# Substitutions in an antibody Fv against dynein light chain Tctex-type 1

The target was dynein light chain Tctex-type 1 from Osteoglossocephalai.

Target sequence: MEEFNSGDEVGFSPDDASNAVKECIEGVIGGVDYSQNKVNQWTASIVEHSLTQLVKQGKAFKYIVNCAIMQKSGAGLHTANSCYWDTTTDGSCTVRWENRTMYCVVSVFAVAL

Starting Fv, with its heavy chain (HC) and light chain (LC) each numbered sequentially: VH: QVQLQESGPGLVKPSETLSLTCTVSGFSISDYYLHWVRQAPGKGLEWLGVIRYGKFDDYNTPFTSRLTISVDTSKNQFSLKLSSVTAADTAVYYCARSRVLEEPHWGQGTLVTVSS VL: EIVLTQSPDFQSVTPKEKVTITCRASQSVIDFLHWYQQKPDQSPKLLIKHASELVSGIPSRFSGSGSGTDFTLTINSLEAEDAATYYCQQSIGLQWTFGQGTKLEIK

Folding the sequences together gives this model.
């Protein structure tokens, strides 16, 4: 079992995670303009689908996924994350996405079991 | 044991409101997406809507003016109200729950007939 | 709205033969496509999740494939108890949609 912990199959890949999250964002909101009536559904869908894809990539982690959507209004959106954990086994990525009317920021944190 | 059970009148008159309740056990209703799906006799499955308690609801487009889904966490129940029914609303109605990475669970279904 | 179109609508099949059912989505659903079996007077039963993952307790003669817009359910050696209606369902948004169904009967 310890060999699984050292293999690519078990390790967290920020690039693979980022690509899966980007695909989920595009699938949910890629073709739409900001709508206050829909944003709660959109954030939930993006988180749910992102979690599904992340677990398929690696089941040796607890995952935390945060999704924020902000309407473009001329104000900036800034985010930061800080983690106190085992940097040799744990990992994270942040995906920043935008279209004409909104920003979407998804942060993924993977904590080894 | 996870269970969902639909209940309500089996017969509803045209133009009145169809009202159904899904009673659940084995899980907290506030932790799940809660769905209603129906199936007219001899027809396919039709999704009606979803609710996540305290977060949002969403309805299939043809039903947005007639359909309300609500939750009663104290009774561990969620409900469907469909107003202004016609014979076209005769169907078996199913409740279901979903959550990420968990297989959905369905109720047994209850037939509602809309007839004078 | 994401429309799922199944083919065929109906198929009469000899036991032990291979059955293939297709589902086409009007836009990509990635792999958020699921297959259900429904027998008369029963609620739908999940067979395949996420295009190709066999659900625990489902016989291995069932398999699924595809991604994006084109998906296939295969029954490799049809058994008599497989006579039922089969539906594809997408869940890429929280709005579910179902295909129109494929009814399988035994010759």
């Amino acid at each position: 079992m310890e060999e699984f912990n050292s293999g690519d199959e078990v390790g967290f890949s920020p690039d693979d995670a980022s690509n899966a999250v980007k695909e989920c964002i595009e699938g949910v909101i890629g073709g739409v303009d900001y709508s206050q009536n829909k944003v709660n559904q959109w954030t939930a869908s993006i988180v749910e689908h992102s979690l599904t894809q992340l677990v398929k990539q690696g089941k040796a982690f607890k995952y935390i996924v945060n999704c924020a959507i902000m309407q473009k209004s001329g104000a900036g959106l800034h985010t930061a994350n800080s983690c106190y954990w085992d940097t040799t086994t744990d990992g994270s990525c942040t995906v920043r996405w935008e279209n004409r009317t909104m920003y979407c920021v998804v942060s993924v944190f993977a904590v080894a079991l | 044991q996870v269970q969902l059970q639909e209940s309500g009148p089996g017969l509803v008159k045209p133009s009145e409101t169809l009202s159904l309740t899904c009673t659940v056990s084995g899980f907290s209703i506030s932790d799940y997406y809660l769905h209603w799906v129906r199936q007219a006799p001899g027809k396919g499955l039709e999704w009606l809507g979803v609710i996540r308690y305290g977060k949002f609801d969403d309805y299939n487009t043809p039903f947005t003016s007639r359909l309300t889904i609500s939750v009663d966490t104290s009774k561990n129940q969620f409900s469907l109200k469909l107003s202004s029914v016609t014979a076209a609303d005769t169907a078996v109605y199913y409740c279901a729950r979903s959550r990420v990475l968990e297989e959905p669970h369905w109720g047994q279904g209850t037939l509602v007939t809309v007839s004078s | 709205e994401i429309v799922l179109t199944q083919s065929p609508d109906f198929q009469s099949v000899t036991p032990k033969e291979k059955v293939t059912i297709t589902c086409r989505a009007s836009q990509s659903v990635i792999d958020f496509l699921h297959w259900y079996q429904q027998k008369p007077d029963q609620s739908p039963k999940l067979l395949i999740k996420h295009a190709s993952e066999l659900v625990s307790g489902i016989p291995s003669r069932f398999s699924g494939s595809g991604s994006g817009t084109d998906f296939t359910l295969t029954i490799n050696s049809l058994e008599a108890e497989d006579a039922a209606t089969y539906y594809c369902q997408q869940s890429i948004g929280l709005q579910w949609t179902f295909g129109q169904g494929t009814k399988l009967e035994i010759k």

All structures and outcomes described here were computed, not measured.

## Round 1: HC R99Y

HC R99, in CDR-H3, had no consistent contact with the target. Replacing it with tyrosine was predicted to decrease affinity. The variant could not be placed reliably on the target, so the cause was unclear, although the arginine may have supported the loop's shape. The starting Fv remained the working design.

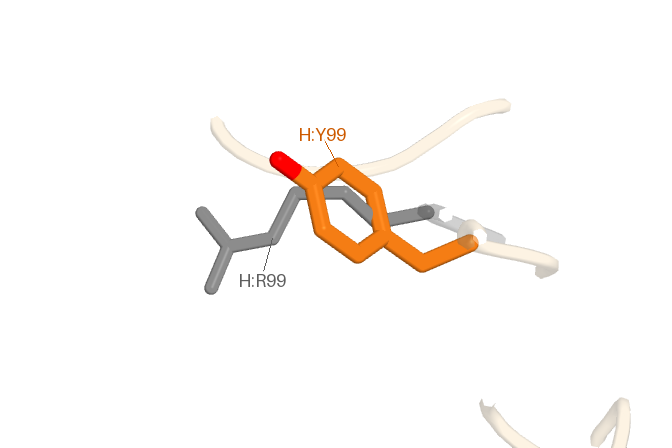
HC R99Y, with the old side chain gray and the new one orange; target residues, blue in close-ups, are too distant to appear. The close-ups each come from a single predicted structure, whose polar contacts are dashed; a bond that most other predictions lack is treated as absent in the text.

## Round 2: LC I92L

LC I92, in CDR-L3, lay against target G27 and H49, and its backbone hydrogen-bonded to that histidine. With leucine here, predicted binding was tighter, and the substitution entered the working design.

Leucine kept the hydrogen bond and the contact with target G27 but stopped packing against H49, while HC F56 lost target A44. These contacts did not explain the gain. Moving the branch point away from the backbone may have eased the loop's fit.

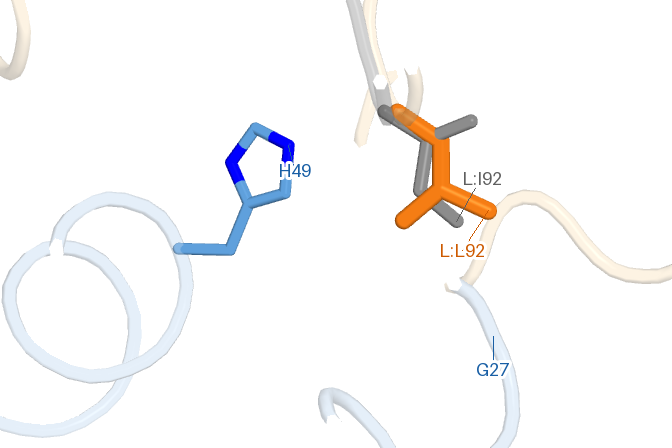
LC I92L beside target G27 and H49.

## Round 3: HC R99G + LC L92I

HC R99 lacked a steady partner, while LC L92 touched target G27 and bonded to H49 through its backbone. In the model, the pair underperformed the working design and was dropped.

The restored isoleucine kept those contacts, and glycine made none. HC V100 gained target L51, but HC D58 stopped packing against target Q41. Undoing the previous gain probably contributed, and glycine may also have loosened CDR-H3.

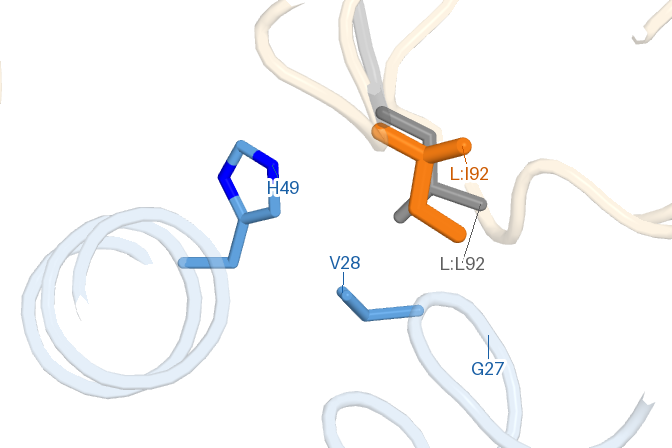
LC L92I with target G27, V28 and H49.

## Round 4: HC D58L + LC L94I

HC D58, in CDR-H2, formed a salt bridge with target K38, and both it and LC L94, in CDR-L3, leaned on target Q41. According to the structural model, the substitutions greatly decreased binding, and neither was kept.

HC L58 still touched target Q41 but had no charge to offer K38. LC I94 lay against target A44 and S45, and LC L92 lost its backbone hydrogen bond. The missing salt bridge was a plausible cause, though it was not tested separately.

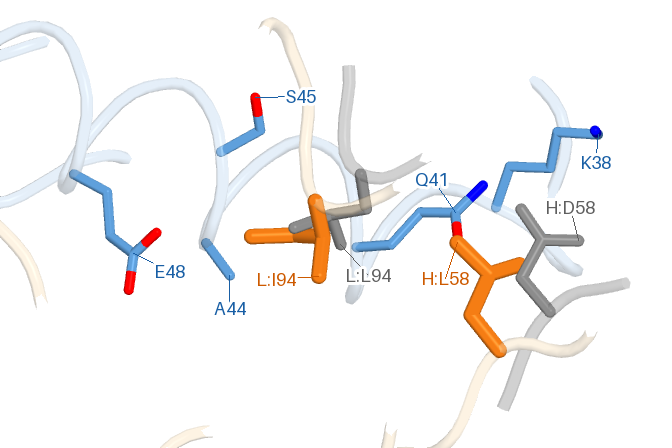
HC D58L + LC L94I near target K38, Q41, A44 and S45.

## Round 5: HC L101V + LC L92R

HC L101, in CDR-H3, covered target T52 and V55, while LC L92 met target G27 and H49. The variant's predicted affinity sank far below that of the working design, which stayed unchanged.

No dependable complex emerged. Valine may have been too short for its largely nonpolar patch, or arginine too long and charged for the space beside target G27.

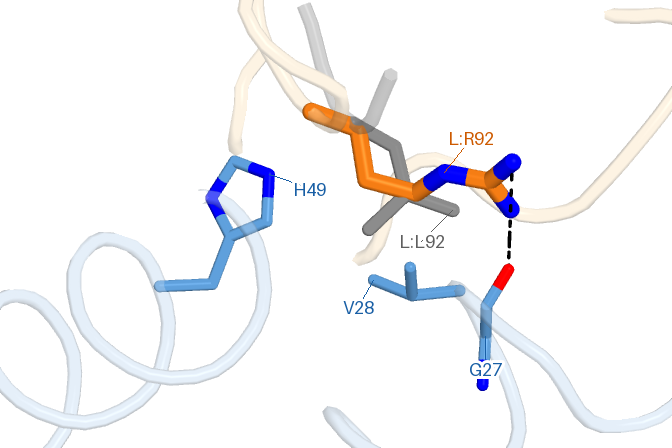
LC L92R with target G27, V28 and H49.

## Round 6: HC V100N + LC I30V

HC V100, in CDR-H3, touched target E48, and LC I30, in CDR-L1, rested on target E23 and C24. With both substituted, the complex was expected to form much less readily, so the pair was discarded.

The binding geometry was uncertain. Asparagine added a polar group that can be costly to bury, valine removed some packing surface, and either could have mattered.

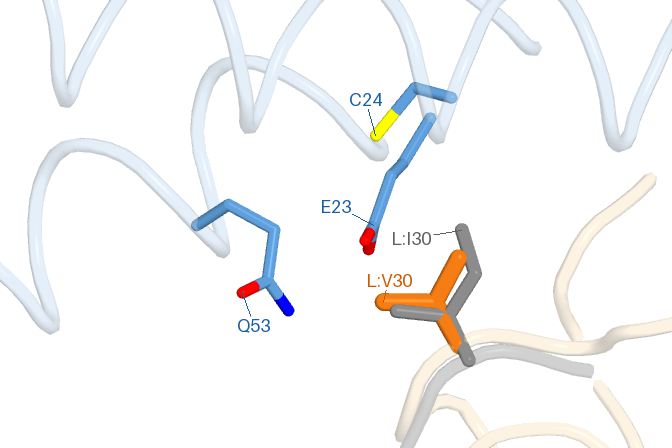
LC I30V near target E23, C24 and Q53.

## Round 7: HC V100A

HC V100, packed against target E48, was trimmed to alanine. The modelled variant performed about like the working design and was not adopted.

Alanine kept the packing and added a backbone hydrogen bond to target E48. Other contacts appeared, including a backbone bond between LC G93 and target Q41, but HC Y33 and LC L92 lost their hydrogen bonds to target E48 and H49, respectively. Gains and losses apparently balanced.

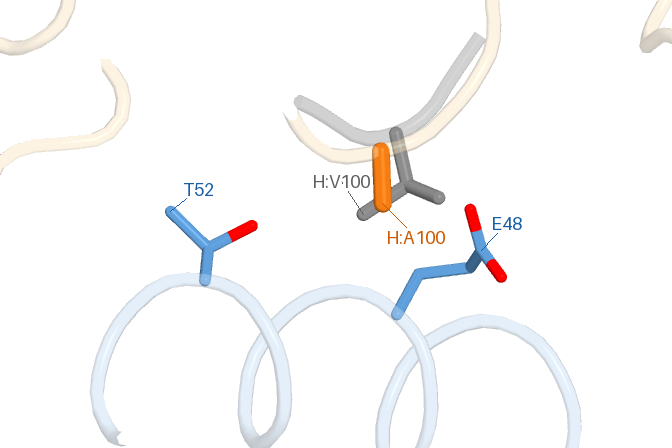
HC V100A beside target E48 and T52.

## Round 8: LC I30Y

LC I30 sat against target E23 and C24. According to the model, tyrosine here sharply decreased binding, so isoleucine stayed.

The ring touched target E23 and G27, giving up C24. Contacts in CDR-L3 changed too: LC L92 lost its bond to target H49, and LC L94 traded target Q41 for A44. The bulky aromatic probably disturbed how the light chain settled on the helices.

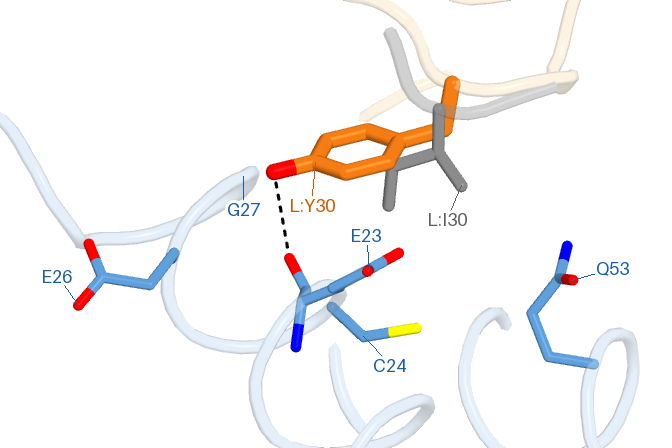
LC I30Y among target E23, C24, E26, G27 and Q53.

## Round 9: HC Y33F + LC L92I

HC Y33, in CDR-H1, packed against and hydrogen-bonded to target E48, while LC L92 engaged target G27 and H49. Computed affinity fell far below the working design's, and the pair was set aside.

Phenylalanine kept the packing but, lacking a hydroxyl, lost the bond. Isoleucine retained leucine's contacts, and LC L94 lost target Q41. Both the missing bond and the return to the less favored isomer could have contributed.

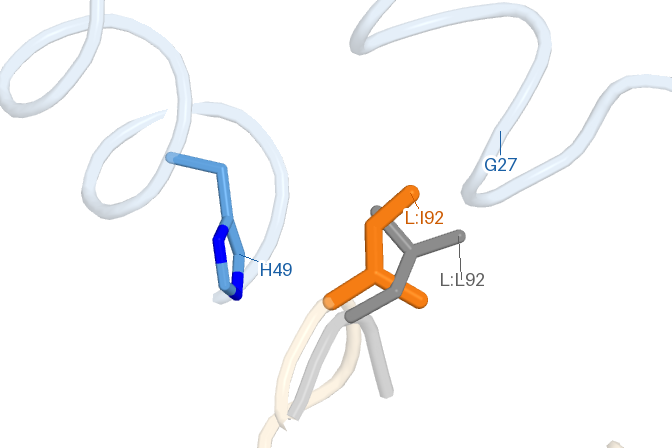
LC L92I beside target G27 and H49.

## Round 10: HC D58Y + LC L94I

HC D58 paired with target K38 and, like LC L94, touched target Q41. Together the substitutions were predicted to lower affinity steeply, and they were not retained.

The Fv shifted on the target. Tyrosine kept target Q41 without the salt bridge, LC I94 met target S45, and HC F56 lost target Q41. This again suggested that the charge mattered, but LC L94I was also present in round 4 and could have explained both losses.

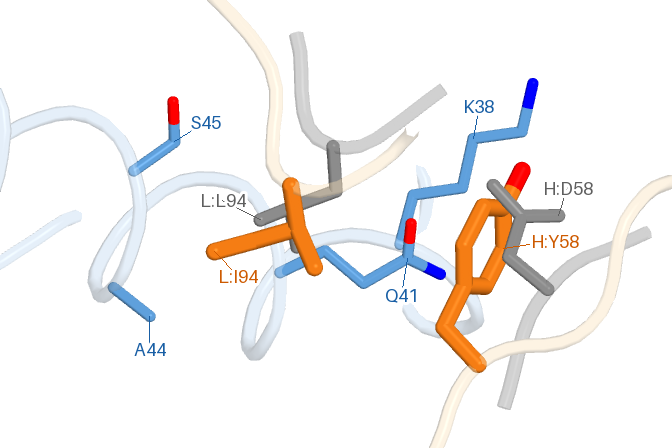
HC D58Y + LC L94I near target K38, Q41, A44 and S45.

## Round 11: HC Y33F + LC G93K

HC Y33 hydrogen-bonded to and lay against target E48, whereas LC G93, in CDR-L3, only grazed target H49. The variant's predicted affinity rose above the working design's, and both substitutions were carried forward.

Lysine hydrogen-bonded to the backbone of target G27 and V28, where carbonyl oxygens would suit its amino group. Phenylalanine again kept only the packing, while HC F56 gained target A44 and HC D58 bonded to target Q41. The lysine's reach was a plausible source of the gain, although neither substitution was tried alone.

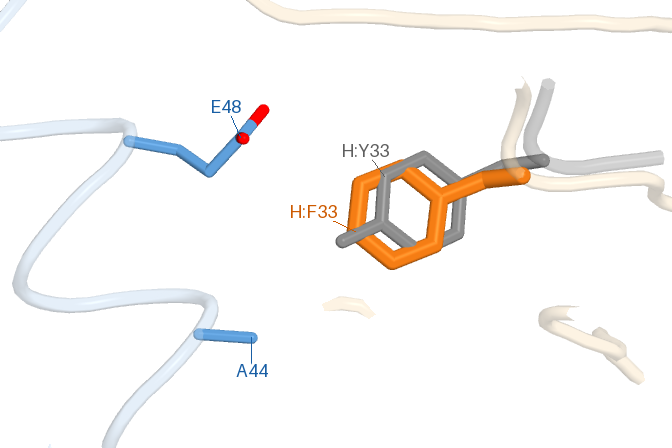
HC Y33F beside target A44 and E48.

## Round 12: LC I30F + LC L92W

LC I30 contacted target E23 and C24, and LC L92 contacted target G27 and H49. With aromatics at both positions, the complex was expected to form far less readily, and the working design stood.

The model found no trustworthy placement. Two large rings may have crowded the same stretch of helix, consistent with the result for tyrosine in round 8.

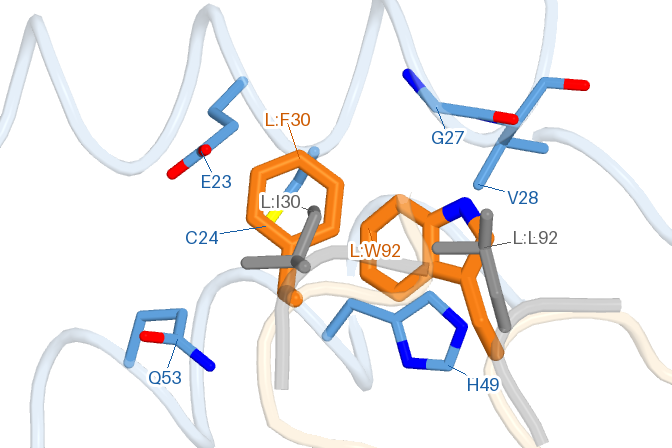
LC I30F + LC L92W laid onto the earlier design's pose, near target E23, C24, G27 and H49.

## Round 13: HC F56Q + LC F32H

HC F56, in CDR-H2, spread across target N40, Q41 and A44. LC F32, in CDR-L1, covered target H49, T52 and Q53. Changing both was predicted to reduce affinity greatly, so the phenylalanines stayed.

New contacts could not be assigned with confidence. The more polar replacements probably sacrificed broad nonpolar packing, though their separate effects were unknown.

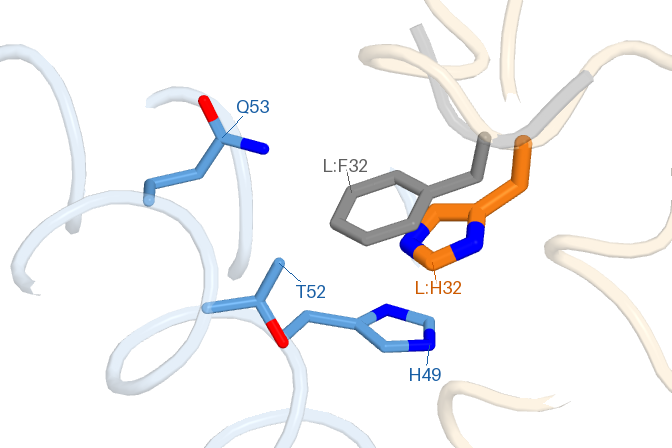
LC F32H with target H49, T52 and Q53.

## Round 14: HC V100A + LC V55A

HC V100 touched target E48, while LC V55, in CDR-L2, had no persistent target contact. The variant was modelled as binding more tightly and became the working design.

HC A100 again added a backbone hydrogen bond to target E48, and LC A55 stayed out of contact. HC F33 gained target A44, while LC I30 lost target C24. Because HC V100A alone had been neutral, the gain may have depended on an indirect effect of LC V55A or on the substitutions from round 11.

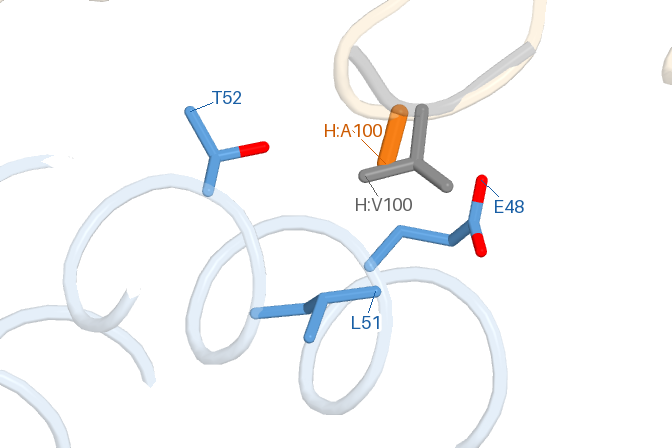
HC V100A near target E48, L51 and T52.

## Round 15: LC I30R + LC F32Y

LC I30 now touched target E23, and LC F32 lay over target H49, T52 and Q53. The variant was predicted to underperform the working design by a wide margin and was dropped.

Its placement was unreliable, leaving no evidence that arginine paired with target E23. The longer side chain or the added hydroxyl may have fitted poorly.

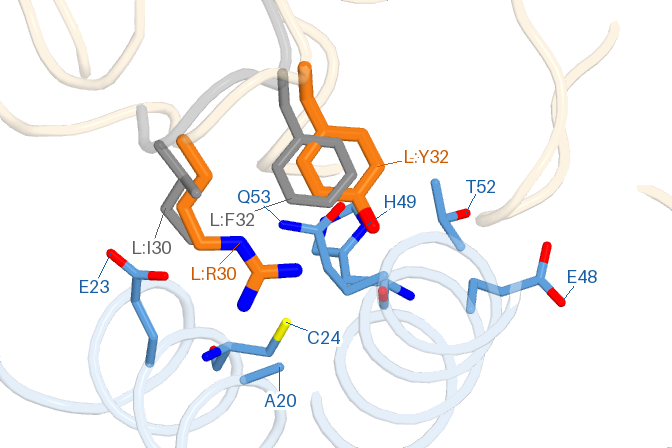
LC I30R + LC F32Y laid onto the earlier design's pose, near target E23, H49, T52 and Q53.

## The final design and what the predictions favor

The best design came from round 14 and carried HC Y33F + HC V100A + LC V55A + LC I92L + LC G93K. It was predicted to bind far better than the starting Fv, with a confidently modelled interface.

Final sequence: VH: QVQLQESGPGLVKPSETLSLTCTVSGFSISDYFLHWVRQAPGKGLEWLGVIRYGKFDDYNTPFTSRLTISVDTSKNQFSLKLSSVTAADTAVYYCARSRALEEPHWGQGTLVTVSS VL: EIVLTQSPDFQSVTPKEKVTITCRASQSVIDFLHWYQQKPDQSPKLLIKHASELASGIPSRFSGSGSGTDFTLTINSLEAEDAATYYCQQSLKLQWTFGQGTKLEIK

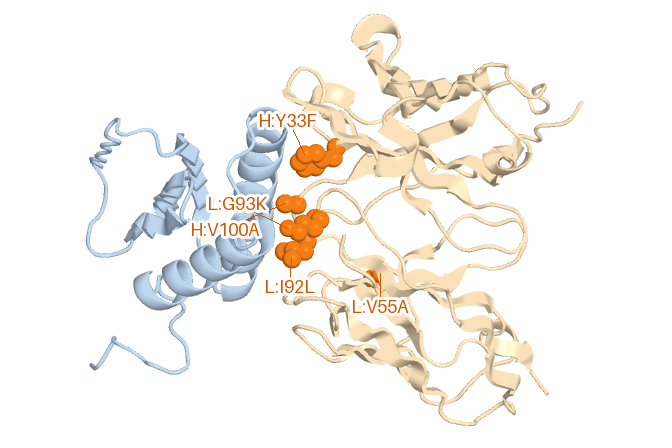
The final complex, with the target pale blue, the binder pale orange and side chains that differ from the start as orange spheres.

The predictions favor nonpolar packing along the target's helices: phenylalanine at HC 56 over target N40, Q41 and A44, phenylalanine at LC 32 over target H49, T52 and Q53, and leucine at HC 101 against target L51, T52 and V55. Near target E23 and G27, they prefer medium-sized aliphatic residues, with isoleucine at LC 30 and leucine at LC 92. That leucine was the only gain traced to a single substitution.

The favored polar contacts pair HC D58 with target K38, LC D31 with target K56, LC K93 with the backbone of target G27 and V28, and the backbone of LC S91 and L92 with target H49. HC F33, HC A100, LC A55 and LC K93 have support only in combination.

The predictions argue against bulky residues at LC 30. Less certainly, because these changes came in pairs, they also discourage large residues at LC 92, removing the charge at HC 58, shortening HC L101, and making HC F56 or LC F32 more polar. They favor leaving HC R99 in place, even though it had no steady contact with the target.